Engineer: The target is a bacterial addiction module toxin of the HicA family: MPSNLSSKDVAWILEQIGIVLKRRGKEDVYVGEYAGNQKIVIVPRNKKNIPQGTLNSIWRQAGISSKTADEIWRKR

The starting binder is a nanobody: AVQLQASGGGFVQPGGSLRLSCAASGFTFSDYDMGWFRQAPGKEREFVSAILDFGDYTYYADSVKGRFTISRDNSKNTVYLQMNSLRAEDTATYYCARTNFGLDSDGDLVPKADVWGQGTQVTVSS

Predicted complex (target, then binder):
């Protein structure tokens, strides 16, 4: 399970699966098609260490497991 | 003042089609996500579809995927909902909305609206 991830690290993981930044704001909005479905993922800005509960929410929004996120992260 | 004017509702038989339109005024239309919600009698208003300010990125409730298509024309400040293969359970008042996305208390994506139009009635009955 990936831990100690920044907002930048999460953005990188999302980009590996085709979910890319579309709009910056109070929170950043990422969008893309993954596994045949349109995904919208809301990511907190400028966090050096995103809480685990928020990370789990991000993976759920993206339609991936924390295991899949960890596998992607290990390939950077 | 910000206004959203929905039209195009009516009576249709099951399997039929309708196209809803929503004309927007009072704001910079191209800067906002737009969407459709619906409310059947005795039920809570539910999300139907949204289209992001980029125009090509769309999101649908599972109950309407493959049957409904949202689109927008920024030159006319108008959002559309093409409804095909209509069913009795699609009967509702349909509301155009200026939308956004947030998270609920469980961290799940939830569509929200900050401006609502007047509704247009869609009735699907044999």
């Amino acid at each position: 399970m990936p831990s100690n991830l920044s907002s930048k690290d999460v953005a990188w993981i999302l980009e590996q699966i085709g979910i890319v930044l579309k709009r910056r704001g109070k929170e950043d909005v990422y969008v893309g098609e993954y596994a045949g479905n349109q995904k919208i993922v809301i990511v907190p800005r400028n966090k050096k260490n995103i809480p685990q509960g928020t990370l789990n929410s991000i993976w759920r929004q993206a339609g991936i497991s924390s295991k899949t996120a960890d596998e992607i992260w290990r390939k950077r | 003042a910000v206004q959203l004017q929905a039209s195009g509702g009516g009576f249709v038989q099951p399997g039929g089609s309708l196209r809803l339109s929503c004309a927007a005024s009072g704001f910079t239309f191209s800067d906002y996500d737009m969407g459709w919600f619906r409310q059947a009698p005795g039920k809570e208003r539910e999300f139907v579809s949204a289209i992001l300010d980029f125009g090509d990125y769309t999101y649908y409730a599972d109950s309407v995927k493959g049957r409904f298509t949202i689109s927008r024309d920024n030159s006319k400040n108008t959002v559309y909902l093409q409804m095909n293969s209509l069913r009795a359970e699609d009967t509702a008042t349909y509301y155009c909305a200026r939308t956004n996305f947030g998270l609920d208390s469980d961290g799940d994506l939830v569509p929200k609206a900050d401006v609502w139009g007047q509704g247009t009635q869609v009735t699907v009955s044999s």

Where do they meet?

Analyst: The site spans target strands carrying the basic Lys22 and Arg23 and the hydrophobic Val31, Ile40 and Ile42, along with a helical stretch bearing Ser57, Arg60 and Gln61. The binder starts with Asp33 and Asp53 paired with Arg23, and Asp108 paired with Arg60, while aromatic and leucine side chains from CDR2 and CDR3 cover the hydrophobic residues. Numbering is sequential along each chain and follows no antibody scheme. All structures and outcomes here are model predictions, untested by experiment.

Engineer: What happens with Asp33 to Glu in the binder's CDR1, plus Tyr57 to Asp in CDR2?

Analyst: The predicted effect is negative, so the starting design stays. Asp33 forms a salt bridge with target Arg23, while Tyr57 lies against Val31 and Gly32 and hydrogen-bonds to the Gly32 backbone. The variant cannot be placed reliably. A carboxylate probably suits that nonpolar patch poorly, but either mutation could be responsible.

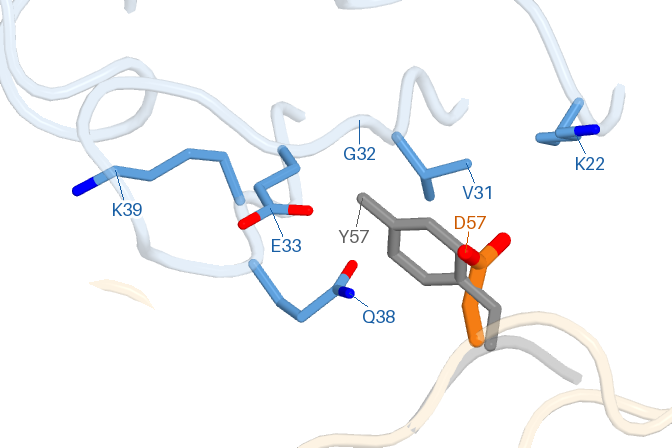
Tyr57 to Asp, overlaid on the earlier pose, with the old side chain gray, the new one orange and target residues including Val31, Gly32 and Gln38 blue. Here and below, any dashes link polar atoms that lie close in one sampled model; only those that persist from model to model count as bonds in the text.

Engineer: And Tyr57 to Arg alone?

Analyst: It is inferior to the start by the score and is dropped. No dependable pose emerges here either. A flexible, charged side chain is presumably a poor substitute for a ring resting on target Val31 and Gly32.

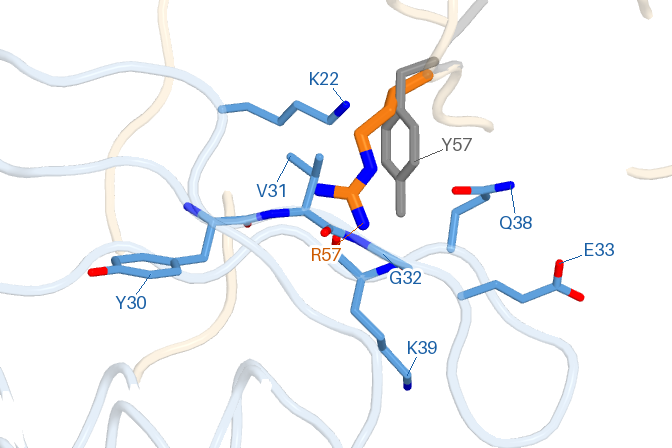
Tyr57 to Arg, overlaid on the earlier pose near target Val31, Gly32 and Glu33.

Engineer: What about Leu109 to Lys in CDR3?

Analyst: Computed binding goes up, making this the best design so far. Leucine touches target Ile40 and Ile42; lysine lies along Ile42 and Gln61 and hydrogen-bonds to the Ile40 backbone. Its carbon chain seems to preserve the packing while its amine adds a polar anchor.

The pose also shifts. Binder Leu52 and Tyr57 reach Ile40 as Tyr59 leaves it, and Asp56 gains a backbone hydrogen bond with target Gln38. Binder Leu103 parts from Gln61, and Asp106 loses its backbone bond to Arg60.

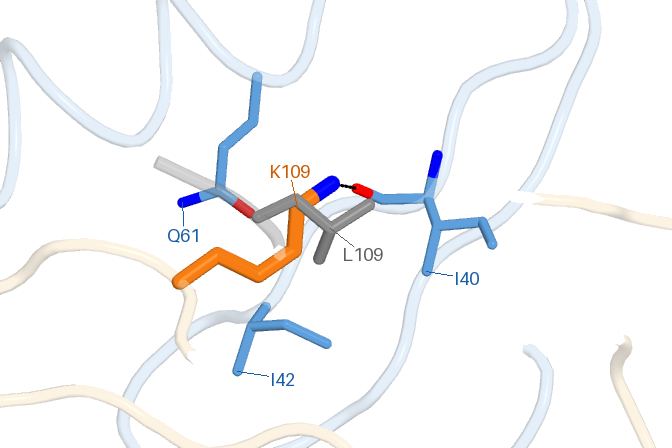
Leu109 to Lys beside target Ile40, Ile42 and Gln61.

Engineer: With Lys109 in place, how does Asn100 to Arg in CDR3 fare?

Analyst: It is predicted to be beneficial and is carried forward. Asparagine has no lasting target contact, and arginine sits near target Lys26, a like charge. That would ordinarily be unfavorable, so the contacts do not explain the gain.

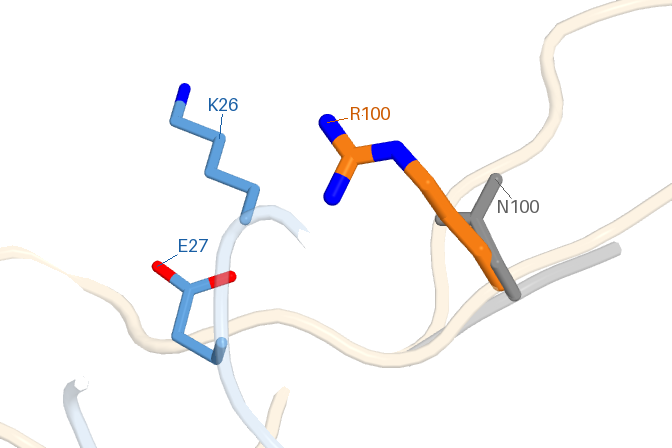
Asn100 to Arg near target Lys26 and Glu27.

Engineer: What does Tyr57 to Phe do?

Analyst: Computed binding goes down sharply, and tyrosine stays. Both rings cover target Val31, Gly32, Gln38 and Ile40, and the only other difference is that binder Phe54 settles against Lys22. The mutation removes just a hydroxyl, and nothing in the contacts accounts for so large a loss.

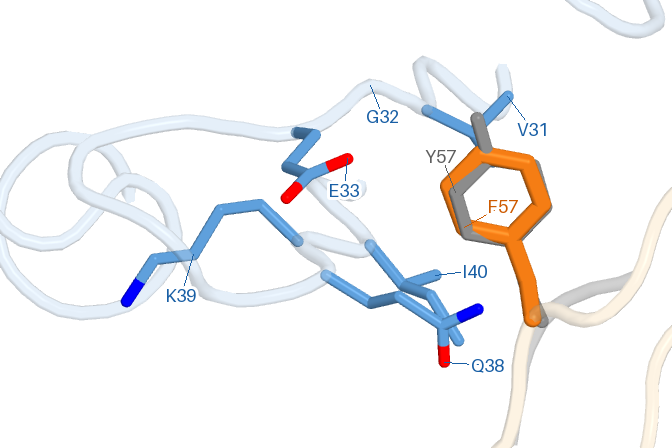
Tyr57 to Phe with target Val31, Gly32, Gln38 and Ile40.

Engineer: How about Asp53 to Ile in CDR2 with Asp108 to Ala in CDR3?

Analyst: The pair is predicted to be strongly deleterious and is discarded. Asp53 bridges to target Lys22 and Arg23, and Asp108 to Arg60, whereas isoleucine only grazes Arg23 and alanine hardly reaches Ser57. Binder Phe54 also replaces Leu52 against Lys22, and Thr58 loses a backbone hydrogen bond with Gln38. Leaving the basic residues without these acidic partners is the likely cost, though each mutation's share is unknown.

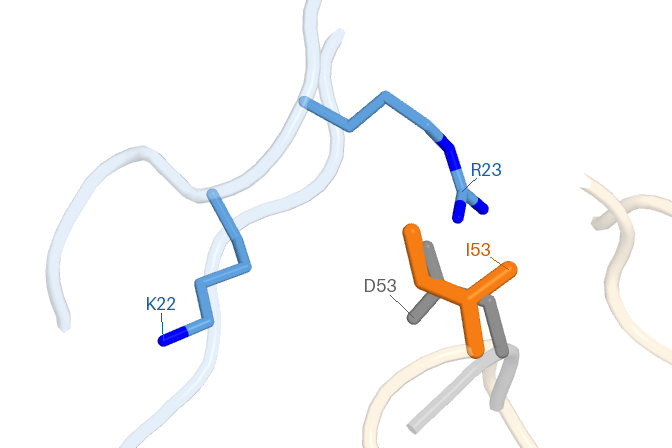
Asp53 to Ile beside target Lys22 and Arg23.

Engineer: What comes of Arg100 to Asp, Phe101 to Asn and Gly107 to Tyr, all in CDR3?

Analyst: That design is far inferior by the score, so none is kept. In the best design so far, Arg100 is near target Lys26, Phe101 covers Ile40 and Ile42, and Gly107 makes a backbone hydrogen bond with Ser57. The variant has no trustworthy pose. Lost hydrophobic cover, added bulk and the charge reversal could each contribute.

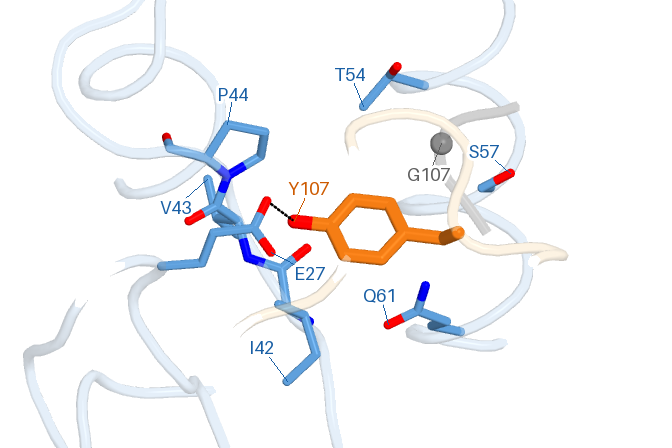
Gly107 to Tyr among target residues including Ile42, Thr54 and Ser57.

Engineer: And Asp56 to Ser in CDR2?

Analyst: It is predicted to weaken binding, so aspartate remains. The backbone hydrogen bond with target Gln38 survives, but binder Leu52 and Asp53 lose hold of Lys22, which Phe54 now touches, and Thr58 loses its backbone bond to Gln38. The aspartate side chain may help position the loop.

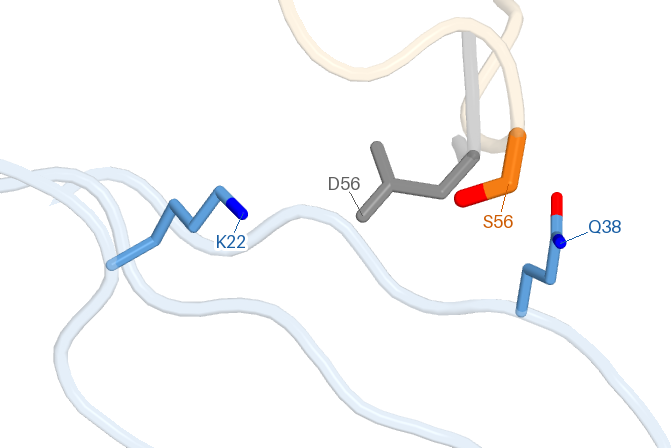
Asp56 to Ser near target Lys22 and Gln38.

Engineer: What is the result of Phe101 to Leu?

Analyst: The predicted effect is strongly negative, and phenylalanine is retained. Its ring spans target Ile40 and Ile42, while leucine reaches only Ile42. CDR2 contacts change too: Leu52 and Asp53 leave target Lys22, Tyr57 leaves Gly32, and Phe54 meets Lys22, Arg23 and Val31. Hydrophobicity alone seems insufficient here without the breadth of the ring.

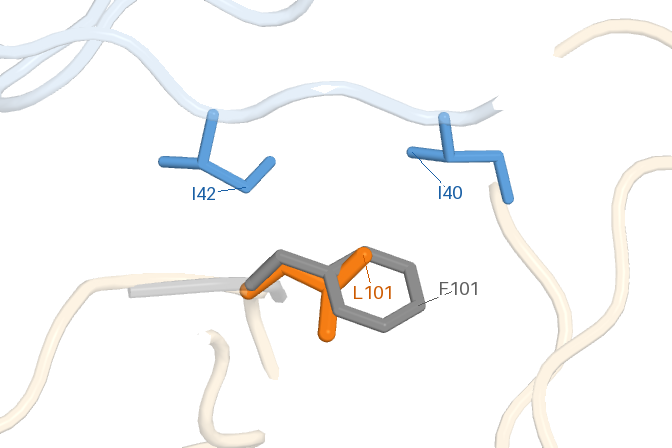
Phe101 to Leu beside target Ile40 and Ile42.

Engineer: What about Phe54 to Asp in CDR2 with Asp108 to Glu?

Analyst: Together they are predicted to strengthen binding, and both enter the best design so far. Phe54 only brushes target Lys22, whereas Asp54 forms a salt bridge with it. Glu108 keeps the bridge to Arg60 with a longer reach. The new charge pair is a plausible source of the gain, but neither mutation is isolated.

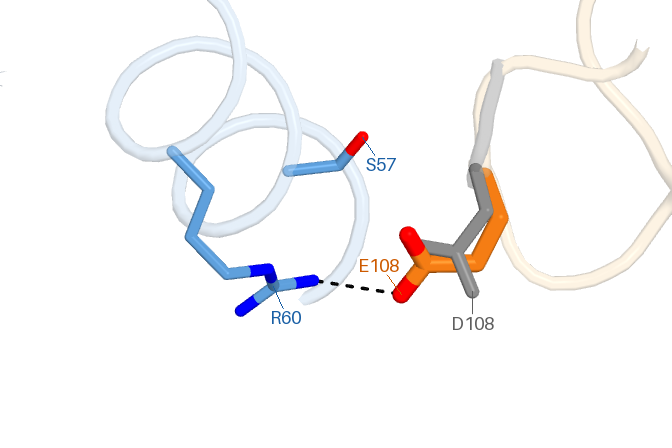
Asp108 to Glu with target Ser57 and Arg60.

Engineer: On this background, what does Tyr57 to Phe do?

Analyst: Now it is predicted to be neutral, and it is not adopted. Either ring again rests on target Val31, Gly32, Gln38 and Ile40. The contrast with the earlier large loss suggests that the hydroxyl's value depends on the rest of the binder.

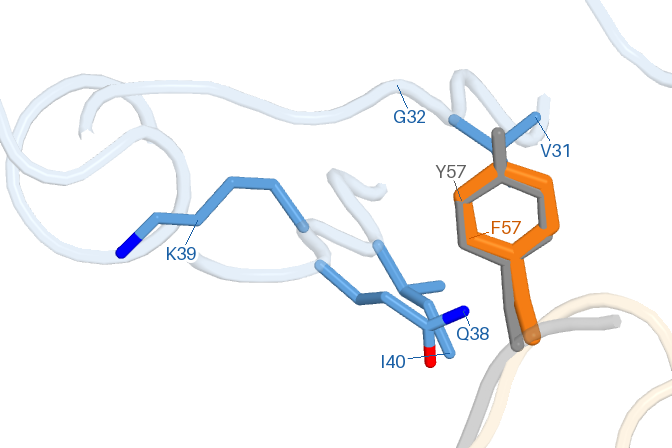
Tyr57 to Phe near target Val31, Gly32, Gln38 and Ile40.

Engineer: And Gly107 to Ser by itself?

Analyst: Computed binding falls steeply, so glycine stays. Its backbone hydrogen bond with target Ser57 disappears, serine finds no stable partner, and binder Asp53 loses its bridge to Lys22. The loop may need glycine's small size or its unusual freedom of backbone angles.

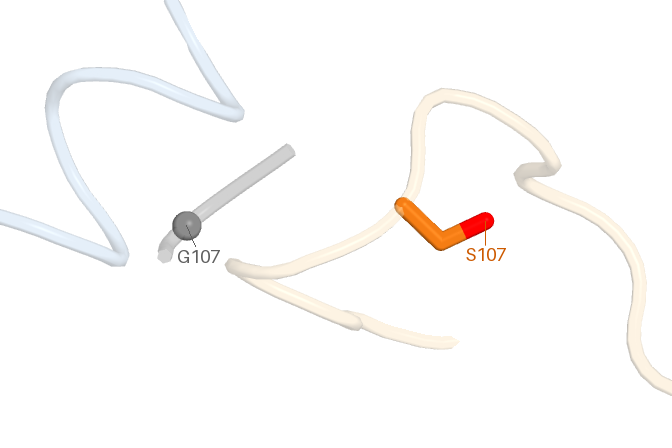
Gly107 to Ser, with the old binder overlaid on the new pose and no target residue close enough to draw.

Engineer: How does Thr99 to Val in CDR3 compare?

Analyst: It is about level by the score, and threonine stays. Neither residue engages the target consistently, which fits the lack of effect from exchanging a hydroxyl for a methyl.

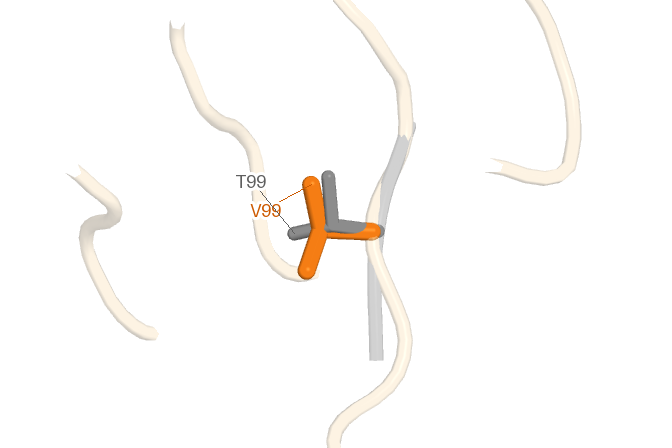
Thr99 to Val, with no target residue near enough to show.

Engineer: What happens with Gly107 to Asn, Glu108 to Asp and Lys109 to Leu?

Analyst: They are predicted to weaken binding greatly and are set aside. Asn107 keeps the backbone bond with target Ser57, Asp108 the bridge to Arg60, and Leu109 the packing against Ile42 and Gln61. However, leucine cannot supply lysine's hydrogen bond to the Ile40 backbone, and binder Leu103 loses contact with Glu27. The missing amine and the replaced glycine are both suspects, given their single mutations.

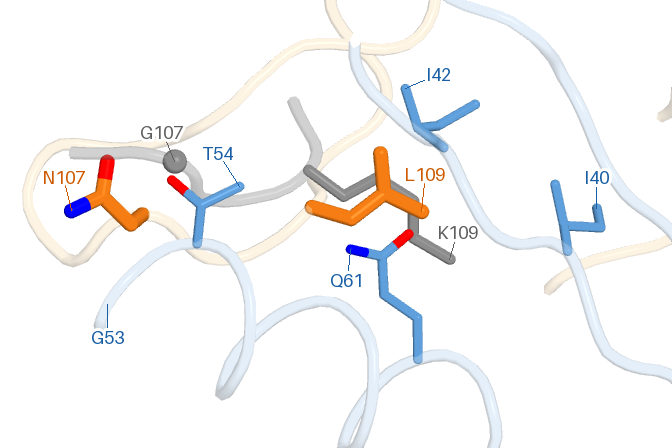
Lys109 to Leu and Gly107 to Asn with target Ile40, Ile42, Thr54 and Gln61.

Engineer: And Asp54 to Asn with Glu108 to Lys?

Analyst: The combination is predicted to be deleterious, so both acids remain. At 54, the salt bridge with target Lys22 becomes a hydrogen bond. At 108, the bridge to Arg60 vanishes and lysine merely skims Ser57. Binder Asp56 picks up a bridge to Lys22, apparently without making up for the lost charge pairing.

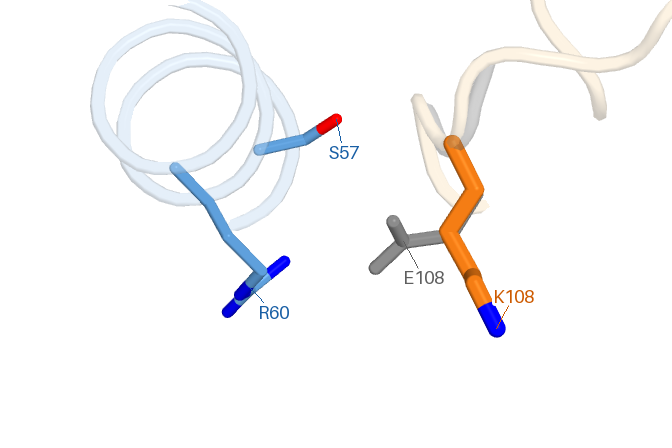
Glu108 to Lys near target Ser57 and Arg60.

Engineer: What about Asp106 to Gly in CDR3?

Analyst: Computed binding is essentially unchanged, as is the best design so far. Aspartate makes only glancing contact with target Gly53 and Thr54, and glycine with Thr54, so this side chain appears to contribute little.

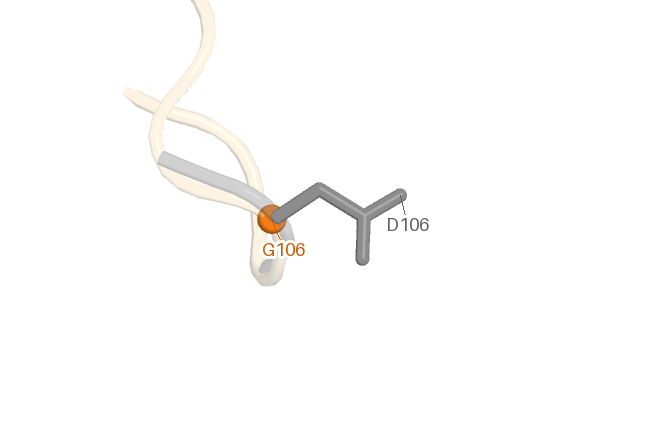
Asp106 to Gly, with no target residue within drawing distance.

Engineer: How do Leu52 to Tyr in CDR2, Glu108 to Asp and Lys109 to Ser fare?

Analyst: Their predicted effect is large and negative, and none is carried forward. Beforehand, Leu52 sits against target Lys22 and Ile40, Glu108 pairs with Arg60, and Lys109 engages Ile40, Ile42 and Gln61. Afterward the pose is too uncertain to read. Tyrosine may crowd its site and serine may be too short to replace lysine, but the causes cannot be separated.

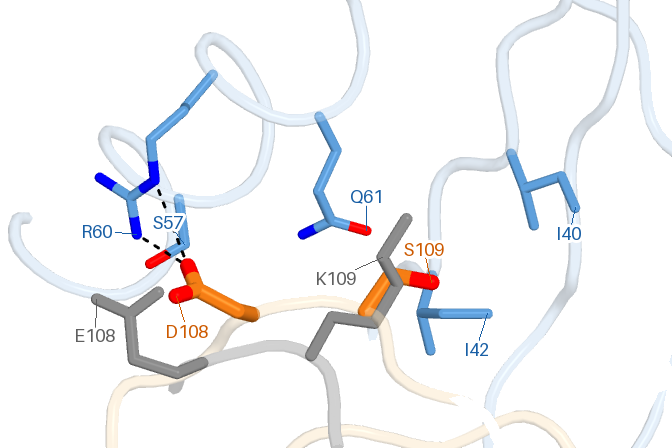
Lys109 to Ser and Glu108 to Asp with target Ile40, Ile42, Arg60 and Gln61.

Engineer: What of Asp54 to Leu, Asp56 to His and Gly107 to Asn?

Analyst: This design is inferior by the score and is not kept. Leu54 gives up the bridge to target Lys22. His56 and Asn107 preserve the backbone bonds with Gln38 and Ser57, and Asn107 adds packing and a hydrogen bond with target Thr54. Elsewhere, binder Leu52 leaves Ile40, Asp53 loses Arg23, and Thr58 loses its backbone bond to Gln38. The CDR2 losses may outweigh anything gained at the helix.

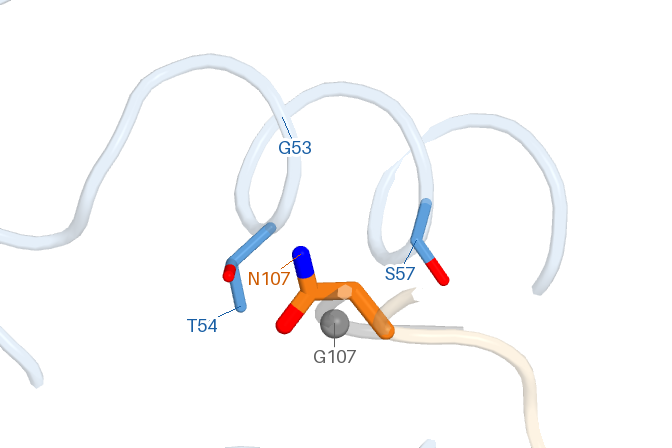
Gly107 to Asn beside target Gly53, Thr54 and Ser57.

Engineer: And Tyr57 to Phe with Ser105 to Glu and Ala113 to Pro, the latter two in CDR3?

Analyst: The design is superior by the score, and all three are kept. Phe57 covers the same target residues as tyrosine, while positions 105 and 113 have no persistent target contact before or after. Binder Arg100 gains a salt bridge with target Glu27. Proline might stiffen CDR3 in a helpful shape, but no single mutation can be credited.

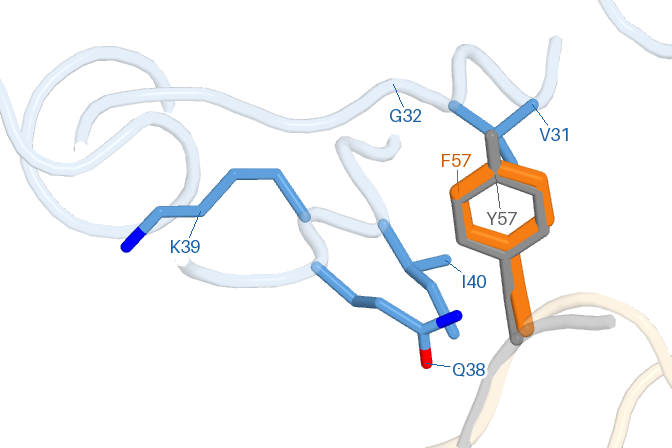
Tyr57 to Phe alongside target Val31, Gly32, Gln38 and Ile40.

Engineer: Which design is best overall?

Analyst: The one just described: AVQLQASGGGFVQPGGSLRLSCAASGFTFSDYDMGWFRQAPGKEREFVSAILDDGDFTYYADSVKGRFTISRDNSKNTVYLQMNSLRAEDTATYYCARTRFGLDEDGEKVPKPDVWGQGTQVTVSS

It carries Phe54 to Asp, Tyr57 to Phe, Asn100 to Arg, Ser105 to Glu, Asp108 to Glu, Leu109 to Lys and Ala113 to Pro. It is far superior to the start by the score, and its interface is predicted with confidence.

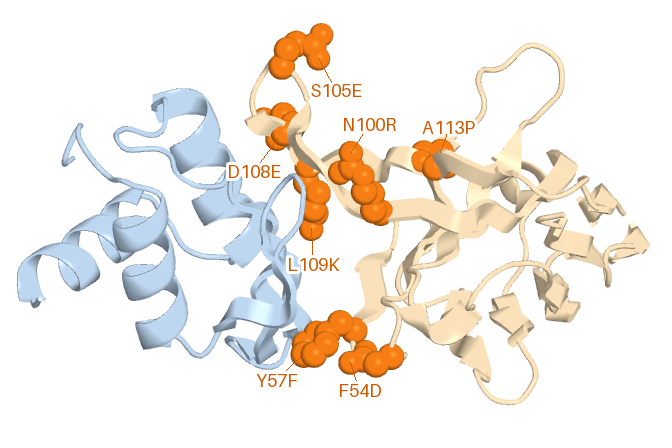
The whole final complex, with the target pale blue, the binder pale orange and side chains that differ from the start as orange spheres.

Engineer: What does this target want from a binder?

Analyst: The predictions favor acids facing its basic residues: binder Asp33, Asp53 and Asp54 around target Lys22 and Arg23, and Glu108 at Arg60. They also favor broad hydrophobic cover on the strands, with an aromatic ring at binder position 57 over Val31 and Gly32, and Phe101 across Ile40 and Ile42, supported by Leu52 and Leu103. Binder Lys109 suits this surface, seemingly because it both packs and reaches the Ile40 backbone. Backbone hydrogen bonds complete the interface, linking binder Asp56 and Thr58 to Gln38, and Gly107 to Ser57. Arginine is favored over asparagine at binder position 100, although its bridge to target Glu27 appears only in the final design.

In the binder, the predictions argue against removing or reversing the acids at the interface, putting a charge at 57, shrinking Phe101, giving up Lys109 or adding a side chain at Gly107. Positions 99 and 106 tolerate the mutations tried, while the choice between tyrosine and phenylalanine at 57 has to be judged with the surrounding sequence.